Reading a Helical Binder's Grip on a PIN-Family Toxin, One Edit at a Time

The surface in play is a patch of helices and a short loop on the toxin component of a toxin-antitoxin system, a protein of the PIN family. Much of the patch is greasy, but charged residues line it, so a binder has to offer both oily and polar side chains. The binder here is a small helical protein of 86 residues. Every statement about structure or binding below comes from a model's output; nothing was measured at the bench.

The target's sequence: MRIVLDTNAVVSALVWGGTPFKLVQAAVDGDLVLCTSPALLTELREVLTRGHLASRLEQRRSSVEEALLLYGALTIAVSPLSVPRVVPSDAEDDHVIAAAVAAEAVFLVSGDRHLLALGNHQGVRIVTPAEAVRLIAVG
The starting binder's sequence: MSNSEIWKNAVAELASFVKDKEIRKEIIEDGNKYLEYAKKKGVADDDAEGMIRAFKKGTQPLIEKYGLSENIVLYIQHLFRKRVLQ

Modelled complex:
């Protein structure tokens, strides 16, 4: 099954070891496929280079480049044909939705209330990291 | 390339992320010693899933032992799996 994580979920996984890290581990084990896009990878790099996140990675004996190396190697990149305006309050949310649609993802994983409020968009189900972990465990 | 050769290459690649030459040697020795242990426990070279499970078991403890990046160890585990399964 193909899944897209929003940028905050990726940061939670790779920097803080939060619940979305279980999805990264499942992808390493071959139990699911993580998808991304060039726009999302660009955003991830920008976010990770912010001072407190970079410092947190160093505390975990890692770096921004090491986190990007893992995530870039682990994910399959898709290139959306367009990025329609879907979430009025956040243009970056439009990029993650476009990636999820282009990937034909089963889940878009986010903690963002605005994304979660959509529920389902073009067959992509929008769920929290905790919901995604429960759903992949059931199969 | 045999899965044992893929293993040894992956261990060498993991060690390359460490600057200290003596720690690199220890990582290579530990990783390849676990390959020999896995073979003695009955994991055949062409048993792809067995080799993948053994590689994870052999590399996971190196994180704490040598203070390695978890992200890098996961990256190397992913590469090993991908190369074995091609």
């Amino acid at each position: 099954m193909r899944i897209v994580l929003d940028t905050n979920a990726v940061v939670s996984a790779l920097v803080w070891g939060g619940t979305p890290f279980k999805l990264v581990q499942a992808a390493v084990d071959g139990d699911l496929v993580l998808c991304t896009s060039p726009a999302l990878l660009t955003e991830l790099r920008e976010v990770l280079t912010r001072g407190h996140l970079a410092s947190r990675l160093e505390q975990r004996r890692s770096s921004v480049e090491e986190a990007l190396l893992l995530y870039g190697a682990l994910t399959i990149a898709v290139s959306p044909l367009s990025v329609p305006r879907v979430v009025p309050s956040d243009a970056e949310d439009d990029h993650v939705i476009a990636a999820a649609v282009a990937a034909e993802a089963v889940f878009l994983v986010s903690g963002d209330r605005h994304l979660l409020a959509l529920g389902n968009h073009q067959g992509v189900r929008i769920v929290t990291p905790a919901e995604a972990v429960r759903l992949i465990a059931v199969g | 390339m045999s899965n044992s050769e893929i293993w040894k290459n992956a261990v060498a690649e993991l060690a390359s992320f460490v600057k200290d030459k003596e720690i690199r040697k220890e990582i290579i020795e530990d990783g390849n010693k676990y390959l020999e242990y896995a073979k003695k426990k009955g994991v055949a070279d062409d048993d792809a899933e067995g080799m993948i499970r053994a590689f994870k078991k052999g590399t996971q403890p190196l994180i704490e032992k040598y203070g390695l990046s978890e992200n890098i160890v996961l990256y190397i585990q992913h590469l090993f799996r991908k190369r074995v399964l091609q």

On the target, the greasy part includes F21, V28, L69, L70, A73 and L74. Around it sit D29, R60, S62 and E66. The binder meets this patch mostly with its last helix, where L74 and Y75 cover the oily residues, E70 pairs with R60, and H78 and R81 reach toward the patch's edges. S69, just before that helix, hydrogen-bonds to S62 and E66. K56, on the third helix, forms a salt bridge with D29, and F17, on the first, rests against L69. Each mutant below is compared with the incumbent, the best design so far, and replaces it only if it is predicted to bind better.

1. Position 77 lies on the binder's last helix, where Q77 makes only marginal contact with the target's V28. If you tried Q to D at position 77 in the binder, what outcome for binding would you anticipate? A decline, by the model's prediction, so the starting design remains the incumbent. D77 has the same marginal contact with V28. One possible reason is charge: the target's acidic D29 is V28's neighbor in sequence, and a second negative charge may be unwelcome nearby.

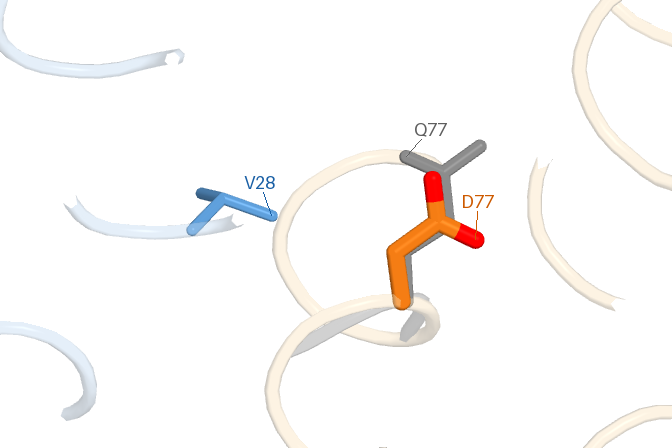
Q to D at position 77, with the old side chain in gray, the new one in orange and the target's V28 in blue. The close-ups each come from a single predicted structure, whose polar contacts are dashed; the text follows the consensus of the predictions, so the two can differ.

2. Y75, also on the last helix, lies against the target's L69, L70 and A73. What's the binding verdict on Y to M at position 75? Unfavorable: much weaker binding is predicted, and the edit is dropped. M75 still touches the same target residues, but the surroundings change. The binder's F17 loses L69, and H78 trades A73 for V28. Methionine is greasy but has no aromatic ring, which may be what this spot misses.

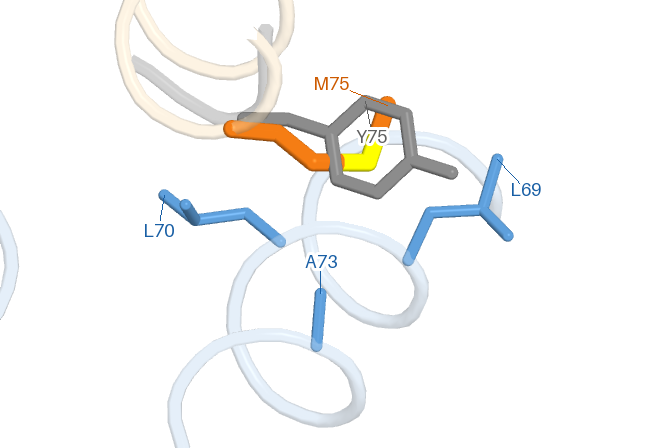
Y to M at position 75, beside the target's L69, L70 and A73.

3. K56, on the binder's third helix, holds the target's D29 through a salt bridge. Does the mutant with K to N at position 56 bind the target more tightly than the incumbent does? No, less tightly, according to the model, and K56 stays. N56 keeps a hydrogen bond to D29 but has no charge to offer it, which probably makes for a poorer partner. F17 also loses its contact with L69.

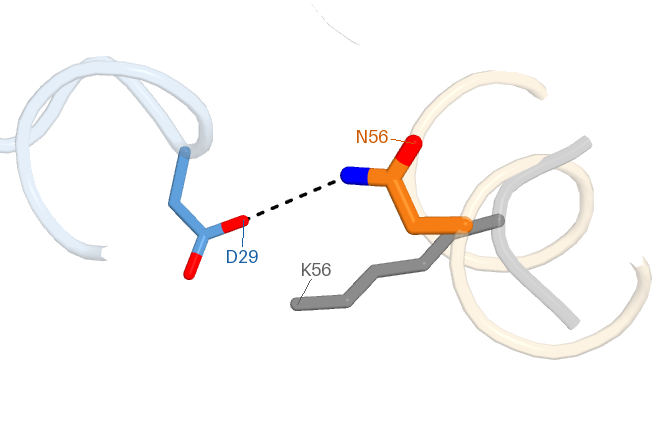
K to N at position 56, facing the target's D29.

4. This mutant carries two edits on the last helix. E70 packs against the target's F21 and forms a salt bridge with R60, while L74 nestles among F21, V28 and L70. Good or bad for binding: E to R at position 70 together with L to W at position 74? Bad, and by a wide margin in the prediction, so neither edit is kept. The model gives no trustworthy placement for the pair, so there are no new contacts to read. R70 would set a positive charge facing the target's R60, a likely problem, but the edits came together and their shares can't be separated.

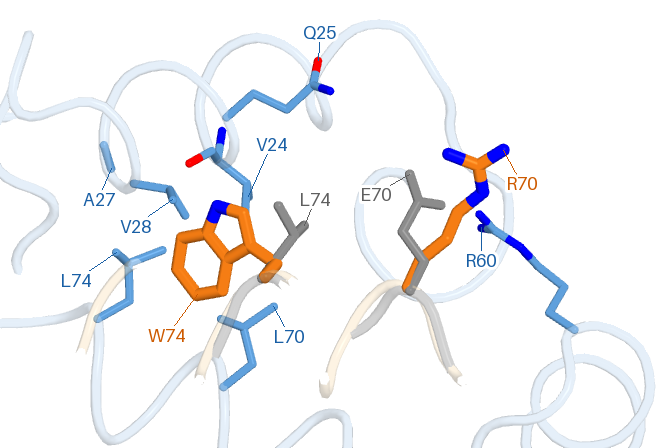
E to R at position 70 and L to W at position 74, laid onto the earlier design's pose, near the target's V28, R60 and L70.

5. K19 sits in a loop and A54 on the third helix, and neither has a lasting contact with the target. How would binding to the target shift if the binder took on K to E at position 19 and A to E at position 54? It would probably strengthen, the model says, and the mutant with both edits becomes the incumbent. The new glutamates don't settle against the target either, so the contacts leave the gain unexplained. Nor can it be assigned to one edit over the other.

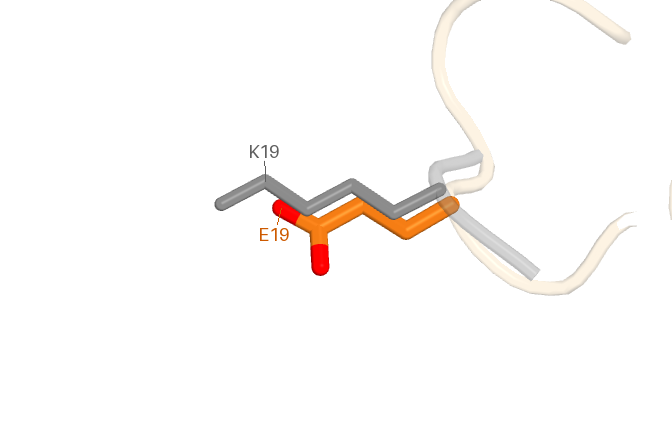
K to E at position 19, with no target residue close enough to be drawn.

6. Two edits again, both on the last helix. E70 still packs on the target's F21 and pairs with R60, and R81 lies against D29. If you tried E to Y at position 70 with R to T at position 81, what outcome for binding would you anticipate? A decline, in the model's estimate, and the incumbent holds. Y70 rests on R60 and hydrogen-bonds to the backbone of L14, while T81 stays against D29 and hydrogen-bonds to the backbone of V28. Elsewhere, N71 picks up E66 and H78 picks up V28. Yet the salt bridge to R60 is gone, a plausible cost, though the two edits can't be told apart.

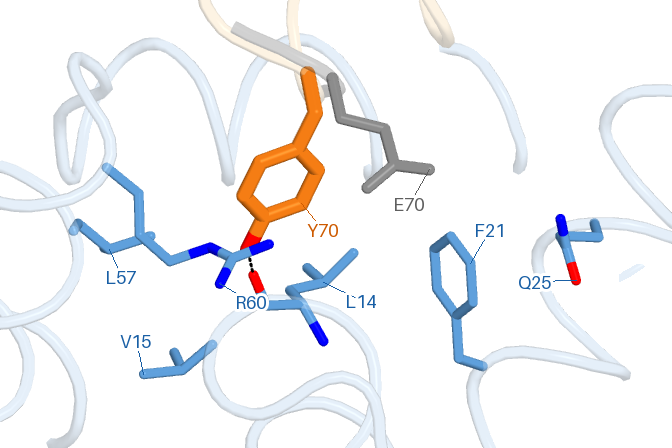
E to Y at position 70, near the target's L14, F21 and R60.

7. L74 sits in the greasy center of the interface, against the target's F21, V28 and L70. What's the binding verdict on L to F at position 74? Unfavorable: the model expects weaker binding, and leucine stays. F74 keeps F21 and L70 but loses V28, and the neighboring E70 no longer packs on F21. Phenylalanine is just as oily but bulkier, so size is the likelier trouble.

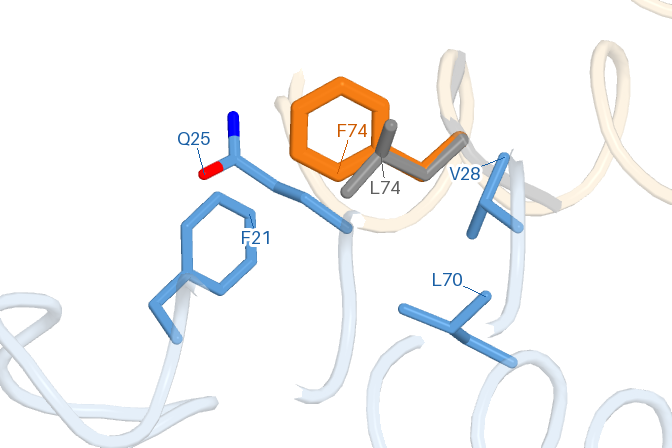
L to F at position 74, among the target's F21, V28 and L70.

8. Near the end of the same helix, H78 packs on the target's A73 and L74, and its side chain hydrogen-bonds to the backbone of A73. Does the mutant with H to M at position 78 bind the target more tightly than the incumbent does? No, far less tightly, by prediction, so H78 remains. M78 still covers A73 and L74, but the hydrogen bond has gone. Methionine's side chain is a poor hydrogen-bonder, which probably accounts for at least part of the drop.

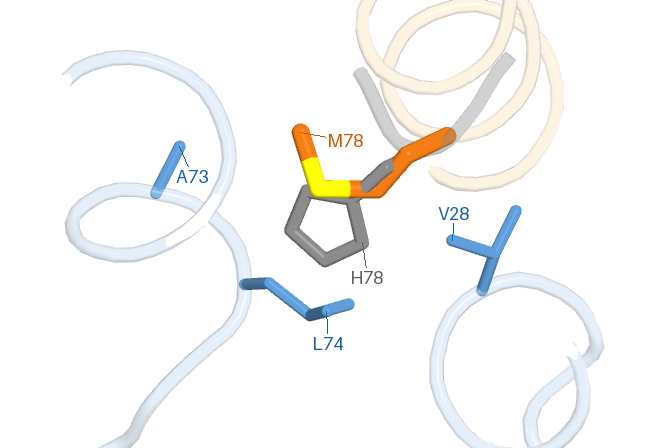
H to M at position 78, by the target's A73 and L74.

9. L68, in the loop before the last helix, only grazes the target's R61. I72, on the helix itself, lies against E66. Good or bad for binding: L to D at position 68 along with I to H at position 72? Bad, with a large predicted loss, and both edits are discarded. The model can't place this mutant reliably, so its contacts explain nothing. Both edits replace a greasy side chain with a polar one, which may hurt, but nothing here says which matters more.

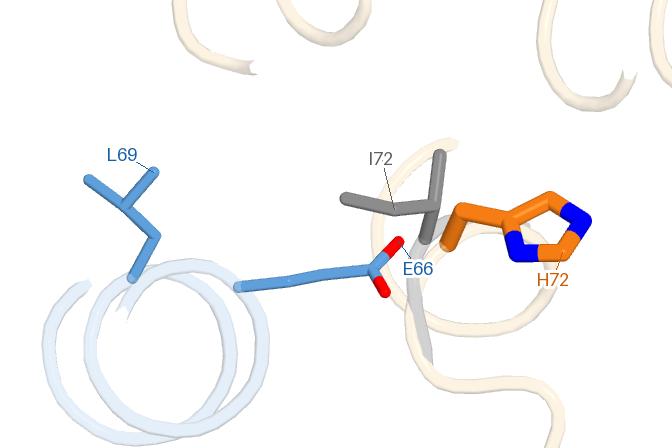
I to H at position 72, with the target's E66 and L69.

10. Back to Q77 and its slight contact with the target's V28. How would binding to the target shift if the binder took on Q to R at position 77? It would probably strengthen, and this mutant is the new incumbent, with E19 and E54 still in place. R77 touches V28 no more than Q77 did, but N71 gains a hydrogen bond to the backbone of L14. A positive charge in the neighborhood of D29 may help, which would also fit the predicted loss with aspartate here.

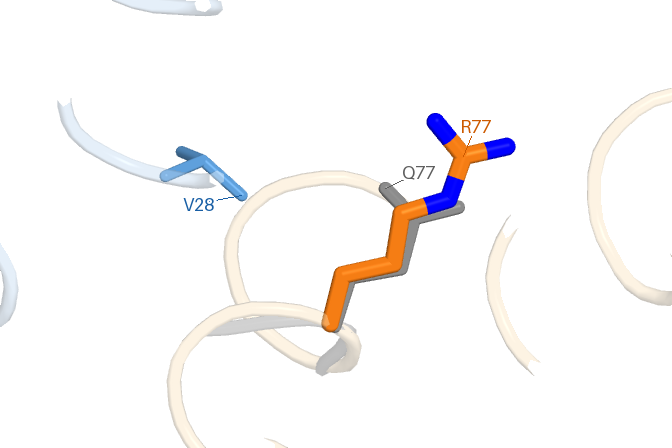
Q to R at position 77, beside the target's V28.

11. S69, in the loop leading into the last helix, packs on the target's S62 and hydrogen-bonds to both S62 and E66. If you tried S to M at position 69 in the binder, what outcome for binding would you anticipate? A steep decline, the model predicts, so serine stays. M69 lies against R61 and S62, but both hydrogen bonds are missing. A long, oily side chain is probably a poor trade for a small polar one among such polar neighbors.

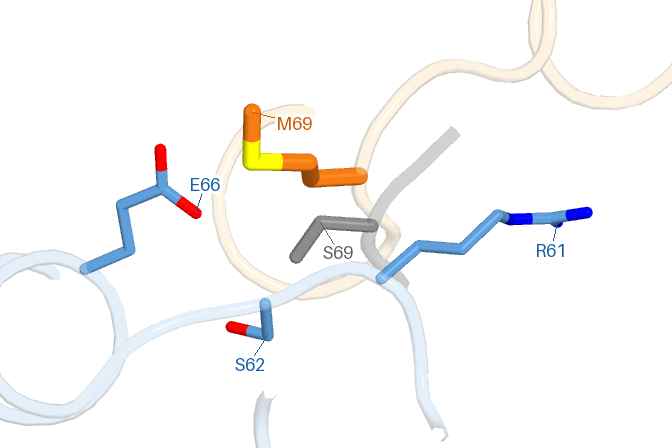
S to M at position 69, near the target's R61, S62 and E66.

12. Y75 still covers the target's L69, L70 and A73. What's the binding verdict on Y to H at position 75? Unfavorable: much weaker binding is predicted, and the incumbent stands. H75 reaches L69 and L70 but not A73, and K56 no longer packs on D29. Histidine has an aromatic ring, but it is smaller and more polar than tyrosine's, so a ring alone seems not to be enough on this greasy ground.

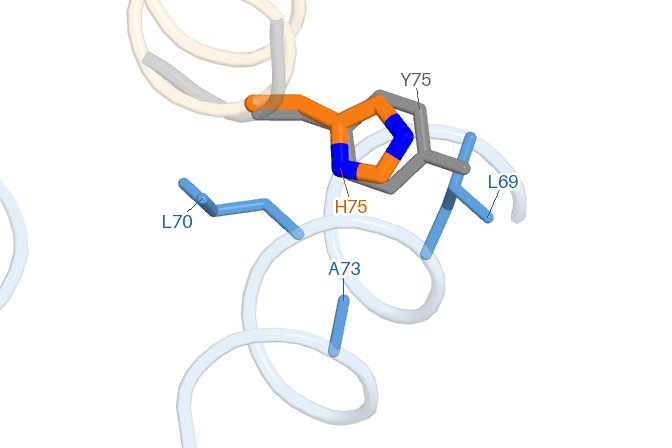
Y to H at position 75, beside the target's L69, L70 and A73.

13. K56 both packs on the target's D29 and forms a salt bridge with it. Does the mutant with K to Y at position 56 bind the target more tightly than the incumbent does? No, less tightly, in the model's judgment, and lysine is retained. Y56 packs on V28 and D29 and hydrogen-bonds to the backbone of V28, so it is hardly idle. What it lacks is the positive charge, as asparagine did, and that is the likeliest common cause.

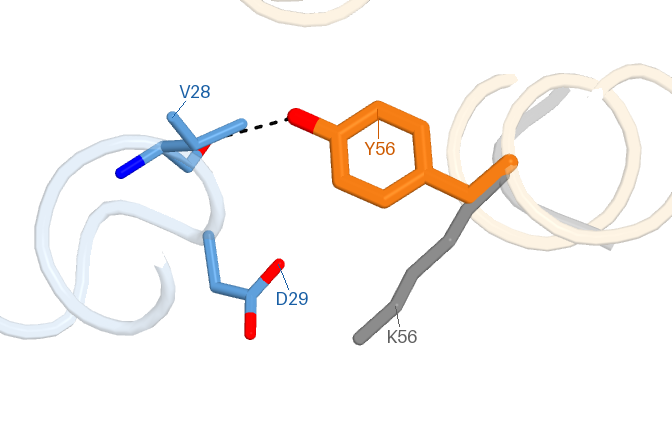
K to Y at position 56, by the target's V28 and D29.

14. E64, on the third helix, has no lasting contact with the target, while Y75 lies over L69, L70 and A73. Good or bad for binding: E to D at position 64 with Y to S at position 75? Bad, with another large loss predicted, and neither edit is carried forward. The model offers no dependable pose. Serine is far too small to cover what tyrosine covers, a probable factor, though the paired edit keeps this from being a clean test.

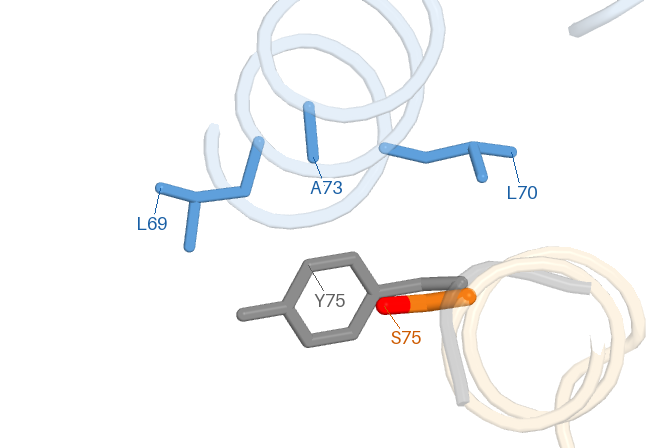
Y to S at position 75, near the target's L69, L70 and A73.

15. N71, on the last helix, packs on the target's L70 and hydrogen-bonds to S62 and to the backbone of L14. How would binding to the target shift if the binder took on N to L at position 71? It would probably strengthen, and the mutant becomes the incumbent. L71 gives up both hydrogen bonds, keeps L70, and now packs on S62 and A67 too. The extra greasy contact with A67 likely suits leucine better than it would asparagine.

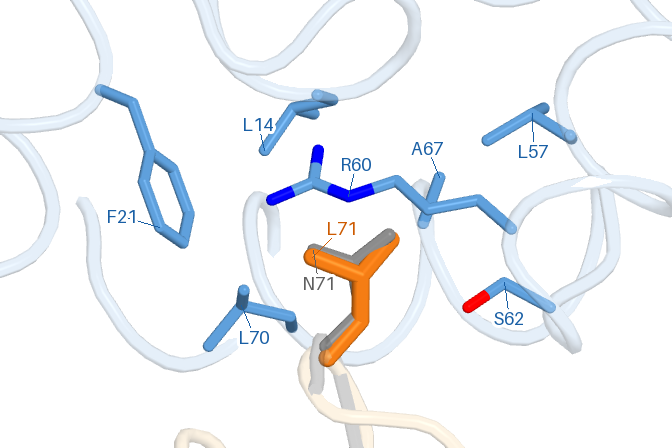
N to L at position 71, near the target's S62, A67 and L70.

16. E70 packs on the target's F21 and forms a salt bridge with R60. If you tried E to D at position 70 in the binder, what outcome for binding would you anticipate? Essentially no change, the model says, so the incumbent keeps its glutamate. D70 holds the salt bridge to R60 but loses F21. Keeping the negative charge may be what preserves the predicted binding.

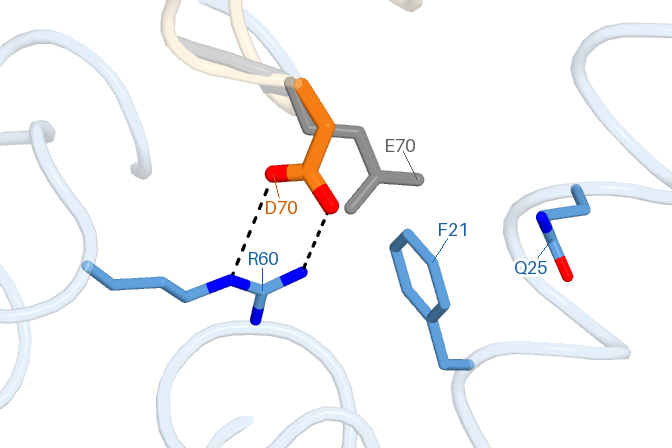
E to D at position 70, with the target's F21 and R60.

The best design overall is therefore the mutant carrying K19E, A54E, Q77R and N71L, predicted to bind far better than the starting design. Its sequence: MSNSEIWKNAVAELASFVEDKEIRKEIIEDGNKYLEYAKKKGVADDDAEGMIREFKKGTQPLIEKYGLSELIVLYIRHLFRKRVLQ

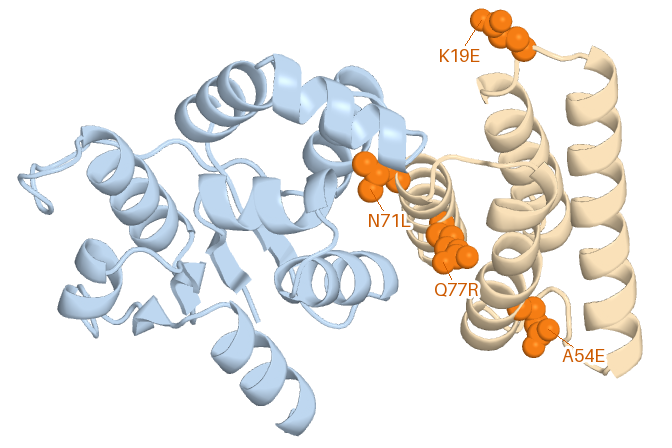
The whole final complex, with the target in pale blue, the binder in pale orange and the side chains that differ from the start as orange spheres.

What does this target want from a binder? The predictions favor a last helix that is greasy in the middle and polar around it. Position 75 wants tyrosine over L69, L70 and A73: methionine and histidine were each predicted to be much worse, and serine also failed, though in company. Position 74 wants leucine, since phenylalanine was predicted to lose ground alone and tryptophan did so only in a pair. Leucine also suits position 71, beside A67 and L70.

Around that core, the predictions favor lysine at 56 facing D29, a small hydrogen-bonding serine at 69, and histidine at 78 for the backbone of A73. Position 70 seems to need a negative charge for R60. Aspartate serves about as well as glutamate, while arginine and tyrosine came with other edits and are weaker evidence. At position 77, arginine is favored and aspartate is not.

What to avoid, then, is removing the charge that faces D29, giving up hydrogen bonds at 69 or 78 for oily bulk, and shrinking or swapping the tyrosine at 75. Positions 68, 72 and 81 changed only alongside other edits, so their roles remain open. The gain from the glutamates at 19 and 54, away from the interface, is a reminder that contacts don't explain every prediction.